Designing a nanobody against a DUF1659 protein

A methionine at the end of a helix, with its long, flexible, nonpolar side chain, marks this site on a DUF1659 domain-containing protein from Bacillota. The site runs along the helix and onto nearby strands and loops.

Target sequence: MAVTANVKSVGLKIVSNYGEENGKIVKKSKTYSDVKSDATNESIYNTYKLIKNMQEPIGESCTKTIAEELMDVA

Starting nanobody: EVQLVESGGGLVQPGRSLTLSCAASGFTSGINAMGWYRQAPGKQRELVAAIAGGSTFYADSVKGRFTISRDNAKNSIYLQMNSLRPEDTALYYCAALYRYRGKDTTYWGQGTQVTVSS

Structure prediction before any mutation:
């Protein structure tokens, strides 16, 4: 008996720094969903670089998100 | 000389379609990523769509209506914009991420105006 995983979706999550508000740093995230499941980490990171260089908030992190469907394969 | 030249903007009625083009010239090696941004008056620039390594990325507000594509032979990208709405009105910029000798540089063009109005 084995439980296997199939990739259901891949996304690019960007956390950005919007500066201080009331003495606290405001950070917000945005996720670009429906990335191809075979997209390379390099292509995802290059897209992050393009986005952060053209946006006004300061890009702080780039996360590849993966959602997997688990199944019991007999 | 490195250049990005946008074209295809114009005035259209809601519900109609436009295709934007961006021609890249003067790059001596491959472009790592390209994309379309837009900026409406009084608003921040926002990503519309990007393409890198065969993968495409879309803002939620345009998903299902806009399609980015790339023609490597012509070193160009396109944005097919369907079902246009007044809130799509903006100056649309092409941008490119270019890596040369270990340095990443982002280039962008002058923009092409899209106006969606009755």
């Amino acid at each position: 008996m084995a439980v296997t995983a199939n990739v259901k979706s891949v996304g690019l999550k960007i956390v950005s720094n919007y500066g201080e508000e009331n003495g606290k740093i405001v950070k917000k995230s945005k996720t670009y969903s429906d990335v191809k499941s075979d997209a390379t980490n390099e292509s995802i990171y290059n897209t992050y670089k393009l986005i952060k260089n053209m946006q006004e908030p300061i890009g702080e992190s780039c996360t590849k998100t993966i959602a997997e469907e688990l199944m019991d394969v007999a | 000389e490195v250049q990005l030249v946008e074209s295809g903007g114009g005035l259209v009625q809601p519900g109609r379609s436009l295709t934007l083009s961006c021609a890249a010239s003067g790059f001596t090696s491959g472009i790592n990523a390209m994309g379309w941004y837009r900026q409406a008056p009084g608003k921040q620039r926002e990503l519309v769509a990007a393409i890198a390594g065969g993968s495409t990325f879309y803002a939620d507000s345009v998903k299902g209506r806009f399609t980015i594509s790339r023609d490597n032979a012509k070193n160009s990208i396109y944005l097919q914009m369907n079902s246009l709405r007044p809130e799509d009105t903006a100056l649309y910029y092409c941008a490119a991420l270019y890596r040369y000798r270990g340095k990443d540089t982002t280039y962008w063009g002058q923009g092409t105006q899209v106006t969606v109005s009755s």

Nothing here is measured: every structure and outcome is a computed prediction. Residues are numbered sequentially along each chain, without an antibody scheme, and belong to the nanobody unless marked as the target's. Each trial alters the best design so far, initially the starting nanobody, whose binding loops are CDR1, CDR2 and CDR3.

1. Does swapping Gly35 to Ser in CDR1 and Gly54 to Arg in CDR2 reduce predicted binding? No, it holds about level. Before and after, position 35 only grazes target Leu50 and position 54 only grazes target Lys36, so neither added side chain finds a real partner. Small gains and losses elsewhere may cancel, and the starting design stays.

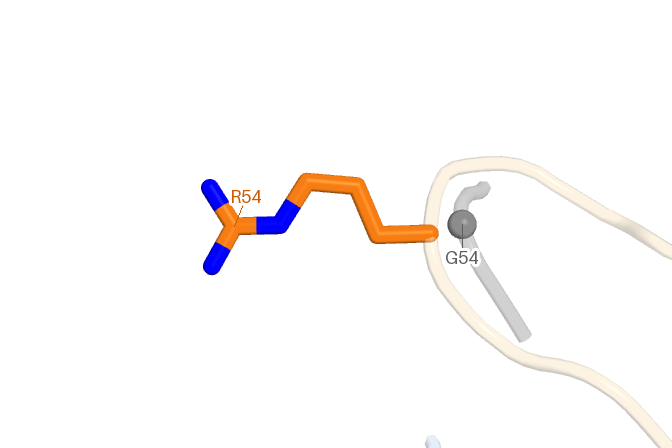
Gly54 to Arg, with the old residue gray and the new orange; target residues, blue in close-ups, are too distant to appear here. Only one of the repeated predictions is pictured each time, with dashes for its possible hydrogen bonds; the text goes by what most predictions agree on, which may be fewer bonds.

2. Is Ser55 to Phe in CDR2, with Ala96 to Leu and Thr106 to Val in CDR3, a predicted gain, a loss or neutral? A large loss. Ser55 and Ala96 originally just brush the target, while Thr106 hydrogen-bonds to target Asn53. The variant cannot be placed reliably, so its contacts are unknown. Crowding at 55 or 96 is plausible, but no single swap can be blamed.

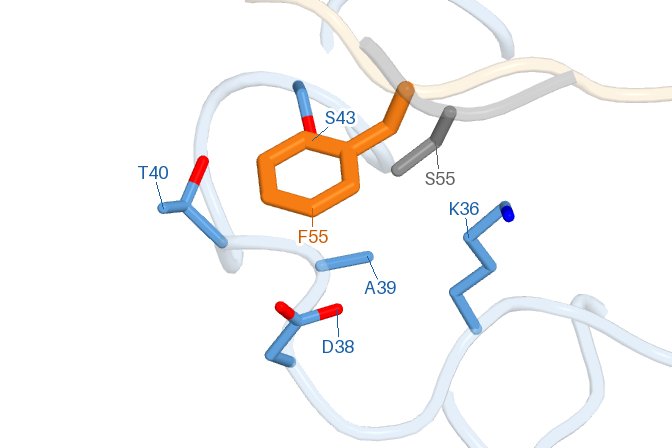
Ser55 to Phe, near target Lys36, Ala39 and Ser43.

3. Which tag fits the prediction for Gly53 to Asp in CDR2 with Thr106 to Leu: better, worse or tie? Worse. Asp53, like the glycine, hardly reaches target Ser43. Leu106 still lies against target Asn53 and Met54, without threonine's hydrogen bond. Leucine may be too large here, or the loop may need glycine's flexibility at 53; the contacts do not decide.

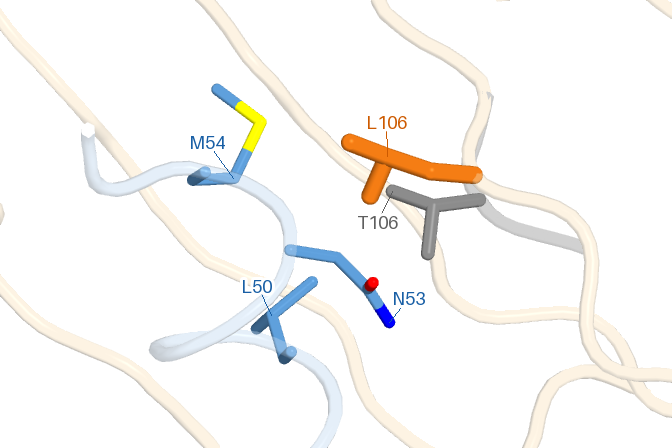
Thr106 to Leu, beside target Leu50, Asn53 and Met54.

4. Is a CDR2 variant with Gly54 to Thr, Thr56 to Ile and Phe57 to Ile worth pursuing? Yes, it is predicted to bind better. Where glycine offers almost no contact, Thr54 rests on target Ala39 and hydrogen-bonds to target Ser43 and the backbone of target Thr40. Its short hydroxyl side chain seems suited to the polar start of the helix. Ile57 keeps the ring's contacts with target Leu12 and Thr47 but trades target Val35 and Ile44 for target Tyr32. Position 56 has no lasting contact either way. The swaps share the credit, and all are carried forward.

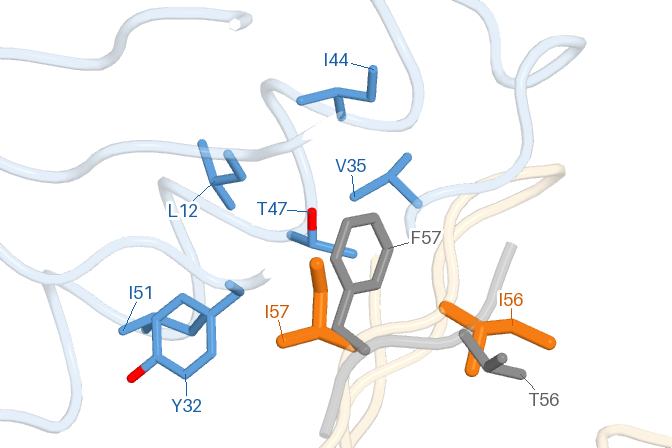
Phe57 to Ile and Thr56 to Ile, with target Leu12, Tyr32, Val35, Ile44 and Thr47.

5. Assume Ser55 to Ala and Thr106 to Val are introduced. Is binding predicted to drop? No, it is predicted to rise. Ser55 now sits against target Ser43 and Ile44, and alanine keeps that seat while giving up a hydrogen bond to target Thr47. Val106 exchanges the bond to target Asn53 for packing across target Leu50, Asn53 and Met54. Burying a hydroxyl costs its interactions with water, which these bonds may not repay. Both swaps are kept.

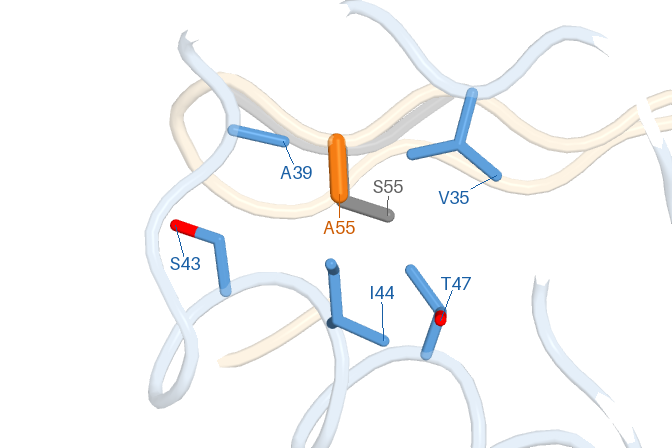
Ser55 to Ala, among target Ser43, Ile44 and Thr47.

6. Does Ala33 to Tyr in CDR1, together with Thr54 to His, reduce predicted binding? Yes, sharply. Ala33 fits against target Asn46 and Leu50, and Thr54 bonds to the target backbone at Asp38 and Thr40. With rings at both positions, no dependable arrangement of the complex emerges. At least one of these close-fitting spots probably lacks the room.

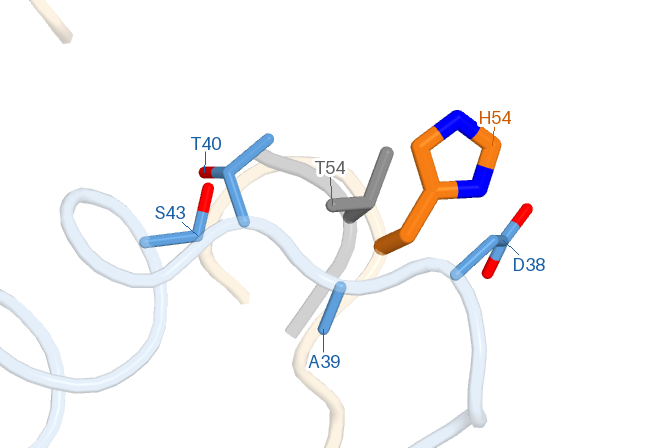
Thr54 to His, with target Asp38, Ala39, Thr40 and Ser43.

7. Should Thr54 to His with Tyr58 to Pro, both in CDR2, be labelled a predicted gain, a loss or neutral? A loss. His54 bonds to target Asp38 and touches target Ala39, but lacks threonine's links to target Thr40 and Ser43. Position 58 remains marginal, though proline could strain the backbone. Since His54 can be placed here, Tyr33 looks the likelier source of the disruption in trial 6.

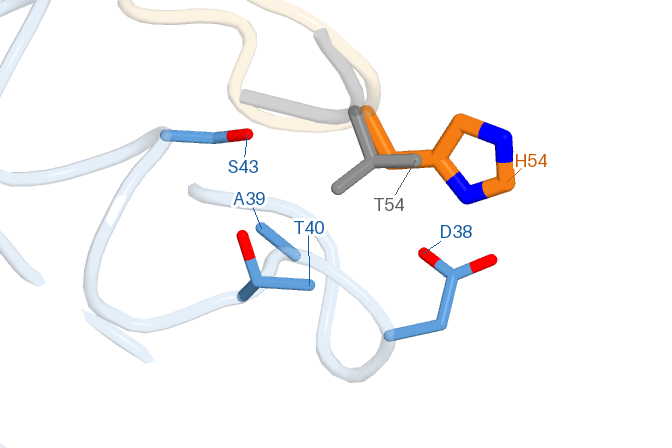
Thr54 to His, beside the target's Asp38 to Thr40 stretch and Ser43.

8. Is Asn32 to Tyr in CDR1 with Ile57 to Phe predicted to be better, worse or a tie? Far worse. Tyr32 presses more closely on target Asn46, and Phe57 regains target Val35 and Ile44 while leaving target Tyr32. Meanwhile Thr54 loses its bond to target Thr40, and Ala55 parts from target Ile44. The ring at 57 may displace its loop neighbors, although the swap at 32 could contribute.

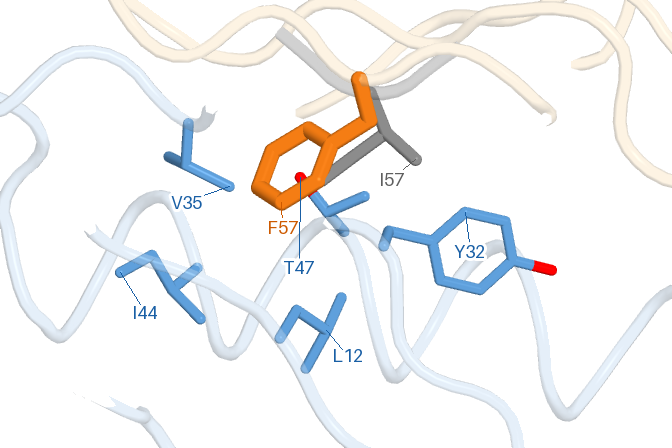
Ile57 to Phe, among target Leu12, Tyr32, Val35, Ile44 and Thr47.

9. Is Ala52 to Leu with Tyr58 to Arg, both in CDR2, worth pursuing? No, it is predicted to bind far worse. Ala52 nestles against target Ser43 and Asn46, with its backbone bonded to that serine, whereas Tyr58 only skims target Tyr32. The variant yields no trustworthy placement. Leucine may not fit where the backbone comes so close, but its effect is not separated from arginine's.

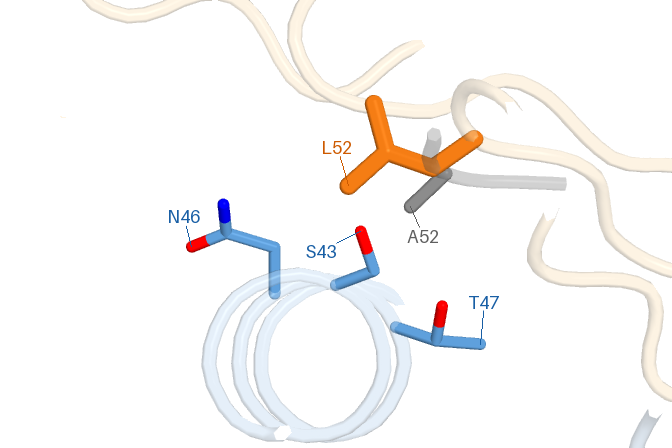
Ala52 to Leu, facing target Ser43, Asn46 and Thr47.

10. Suppose Gly53 to Pro is combined with Arg99 to Asp and Asp104 to Trp in CDR3. Is binding predicted to drop? Yes, steeply. Asp99 removes a positive charge near target Lys49, but Trp104 can only lean on that lysine, where aspartate forms a salt bridge. Pro53 makes little contact, and neighboring Ala52 loses its backbone bond to target Ser43. Both the missing charge pair and a stiffened CDR2 could matter.

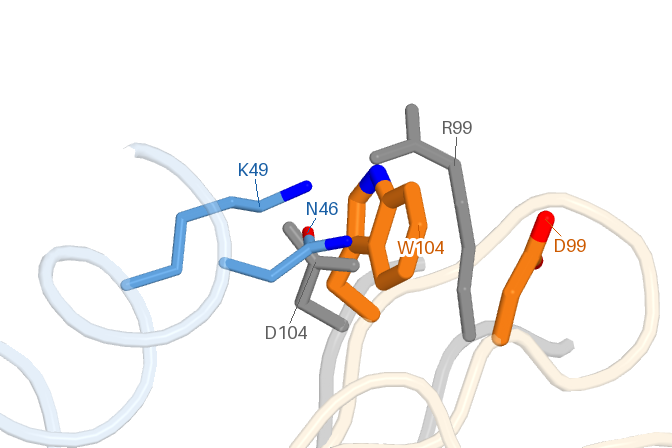
Asp104 to Trp and Arg99 to Asp, with target Asn46 and Lys49.

11. Does swapping Leu97 to Asn and Arg99 to Asn in CDR3 reduce predicted binding? No, it increases it. Asn97, similar in size to leucine, stays against target Lys49 and Leu50 and adds a hydrogen bond to target Asn53. Neutral Asn99 ends the close approach of like charges at target Lys49, this time with Asp104 retained. Either change may account for the gain, and both enter the best design so far.

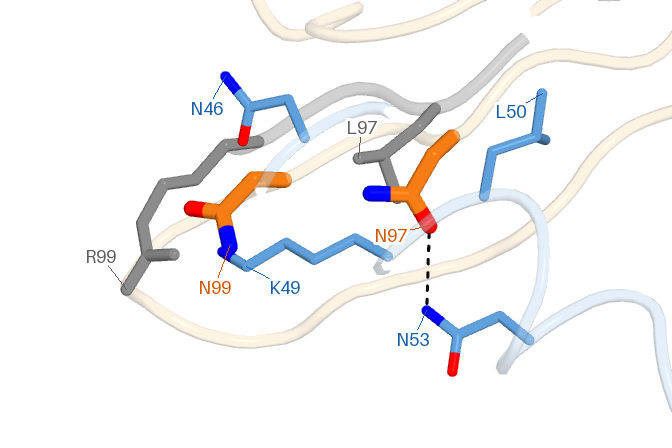
Leu97 to Asn and Arg99 to Asn, with target Asn46, Lys49, Leu50 and Asn53.

12. Does Ile56 to Phe with Ile57 to Asn count as a predicted gain, a loss or neutral? A large loss. Phe56 reaches target Lys36 and Asn57 bonds to target Thr47, but isoleucine's contact with target Leu12 disappears. Thr54 also loses its bonds to target Thr40 and Ser43. An amide probably suits this largely nonpolar patch poorly, and either swap may unsettle the loop.

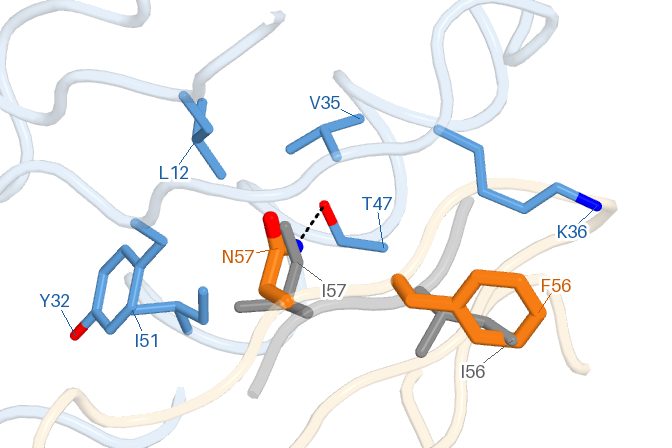
Ile57 to Asn and Ile56 to Phe, with target Leu12, Tyr32, Lys36 and Thr47.

13. Better, worse or tie: what is predicted for Ala33 to Met with Ala55 to Phe? Far worse. Met33 keeps target Leu50 but loses target Asn46, while position 55 moves from target Ser43 and Ile44 to target Val35 and Thr47. The nanobody shifts, and framework Arg45 lets go of target Met54. As trials 2 and 6 also suggest, bulk at these positions seems to prevent close seating on the helix.

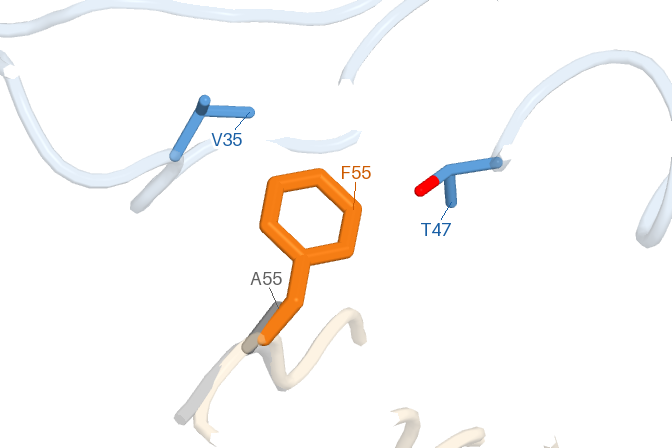
Ala55 to Phe, with the old binder laid onto the new pose beside target Val35 and Thr47.

14. Is Asn32 to Leu, paired with Ala95 to Phe in CDR3, worth pursuing? No, its predicted binding is much weaker. Position 32 still meets target Asn46 and position 95 still meets target Met54, though Asn97 slips off target Lys49. These modest changes do not explain so large a fall. Crowding at the methionine or losing a polar group at 32 are possibilities.

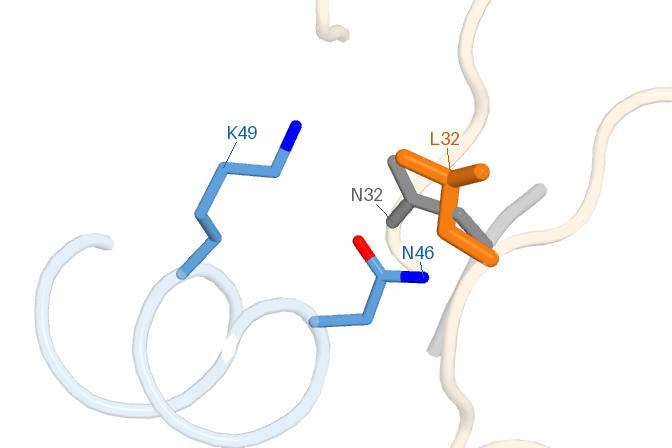
Asn32 to Leu, near target Asn46 and Lys49.

15. Assume Thr54 to Gly and Asn97 to Leu are introduced. Is binding predicted to drop? Yes, it is. Gly54 forfeits the hydrogen bonds to target Thr40 and Ser43. Leu97 keeps its place against target Lys49 and Leu50 but cannot bond to target Asn53. This supports the value of these polar contacts together, without showing which matters more.

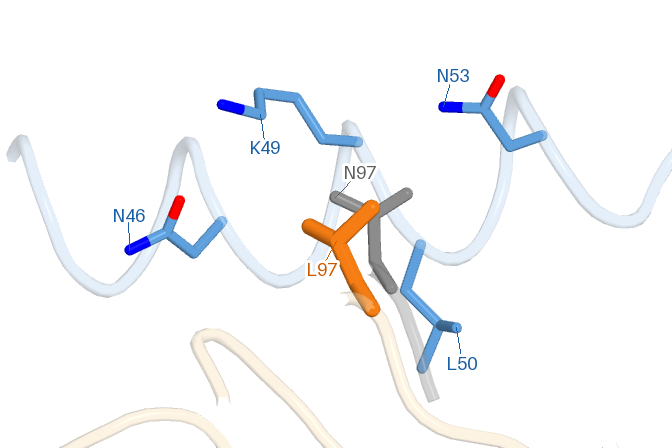
Asn97 to Leu, beside target Lys49, Leu50 and Asn53.

16. Does Gly35 to Tyr with Gly53 to Asp reduce predicted binding? Yes, greatly. The glycines lightly touch target Leu50 and Ser43, respectively, and the variant finds no convincing position on the target. Asp53 permits a modelled complex in trial 3 and Ser35 is tolerated in trial 1, so tyrosine's bulk is the likelier obstacle.

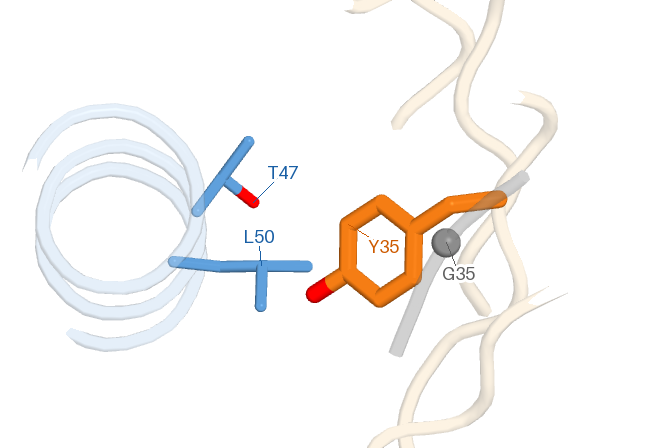
Gly35 to Tyr, with target Thr47 and Leu50.

17. Is Ala95 to Leu with Asp104 to Asn a predicted gain, a loss or neutral? A large loss. Asn104 preserves aspartate's shape without its charge, and the salt bridge to target Lys49 goes. Leu95 still touches target Met54, but Arg45 loses its bond to that residue's backbone. This echoes trials 10 and 14, suggesting a need for charge at 104, a small residue at 95, or both.

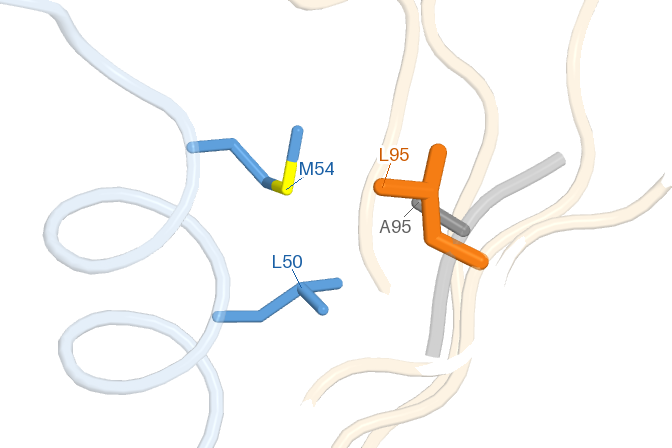
Ala95 to Leu, beside target Leu50 and Met54.

18. Is the combination of Thr54 to Gly, Tyr98 to Ser and Val106 to Thr worth pursuing? No, it is expected to bind worse. Gly54 again surrenders the bonds to target Thr40 and Ser43, while CDR3 position 98 has no persistent contact either way. Thr106 and Asp104 now bond to target Asn53 as Asn97 stops doing so, and Asp104 switches its salt bridge from target Lys49 to target Lys52. The rearranged bonds apparently fail to cover the losses.

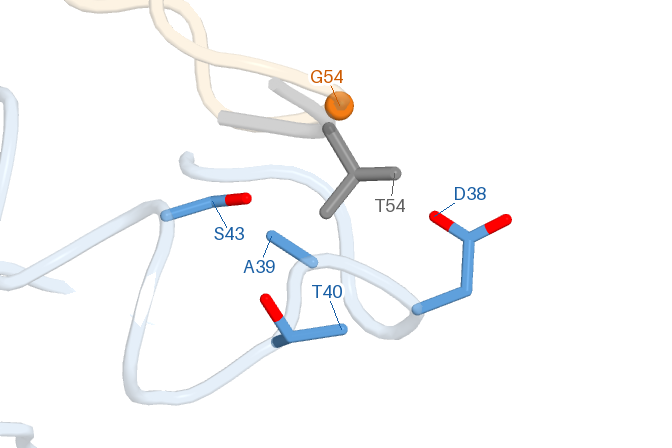
Thr54 to Gly, with target Asp38, Ala39, Thr40 and Ser43.

19. Which tag fits the prediction for Ile57 to Phe with Asn97 to Leu: better, worse or tie? Worse, by a wide margin. Phe57 adds contact with target Val35 and Ile44, and Leu97 reaches target Asn46 but loses the bond to target Asn53. Thr54 again loses its bond to target Thr40, along with its backbone bond to target Ser43. As in trial 8, the ring's broader packing may come at the expense of the loop's hydrogen bonds.

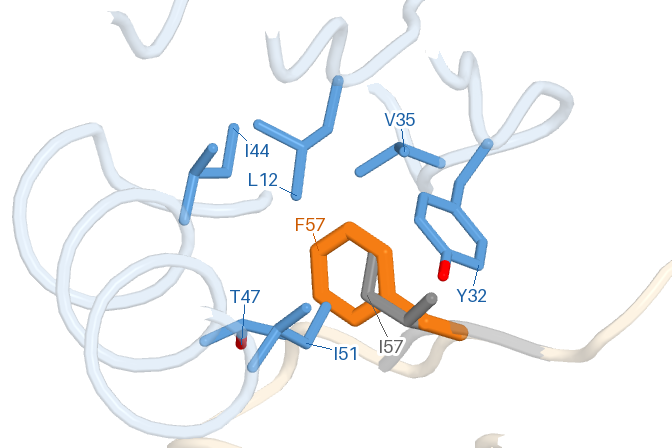
Ile57 to Phe, with target Leu12, Tyr32, Val35, Ile44, Thr47 and Ile51.

The best design overall comes from trial 11 and is predicted to bind far better than the start, with a confidently modelled interface. It carries Gly54 to Thr, Ser55 to Ala, Thr56 to Ile, Phe57 to Ile, Leu97 to Asn, Arg99 to Asn and Thr106 to Val.

Final nanobody: EVQLVESGGGLVQPGRSLTLSCAASGFTSGINAMGWYRQAPGKQRELVAAIAGTAIIYADSVKGRFTISRDNAKNSIYLQMNSLRPEDTALYYCAANYNYRGKDTVYWGQGTQVTVSS

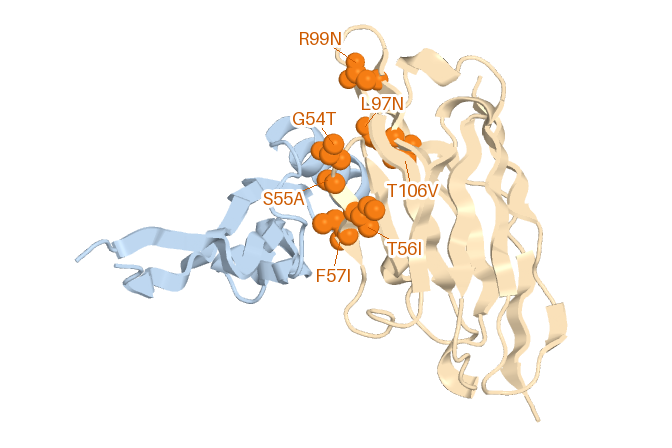
The whole final complex, with the target pale blue, the binder pale orange and side chains that differ from the start as orange spheres.

Because the swaps come in groups, each position's preference is an inference. In CDR2, the predictions favor threonine at 54 to bond with target Thr40 and Ser43, alanines at 52 and 55 close against the helix, and branched, nonpolar isoleucine at 57 against target Leu12, Tyr32 and Thr47. In CDR3, they favor an amide at 97 for target Asn53, and a negative charge at 104 with a neutral residue at 99 near target Lys49. Around target Met54, they favor compact Ala95 and Val106 alongside framework Tyr37 and Arg45. Framework Leu47 and Lys63, also unvaried, supply packing and a salt bridge to target Asp34, respectively.

The predictions disfavor designs with bulky side chains at 33, 35, 52, 55 or 95, a replacement for Gly53, an uncharged residue at 104, or phenylalanine or asparagine at 57 alongside Thr54. Above all, they favor side chains small enough to let the loops sit close to the helix and keep their polar partners.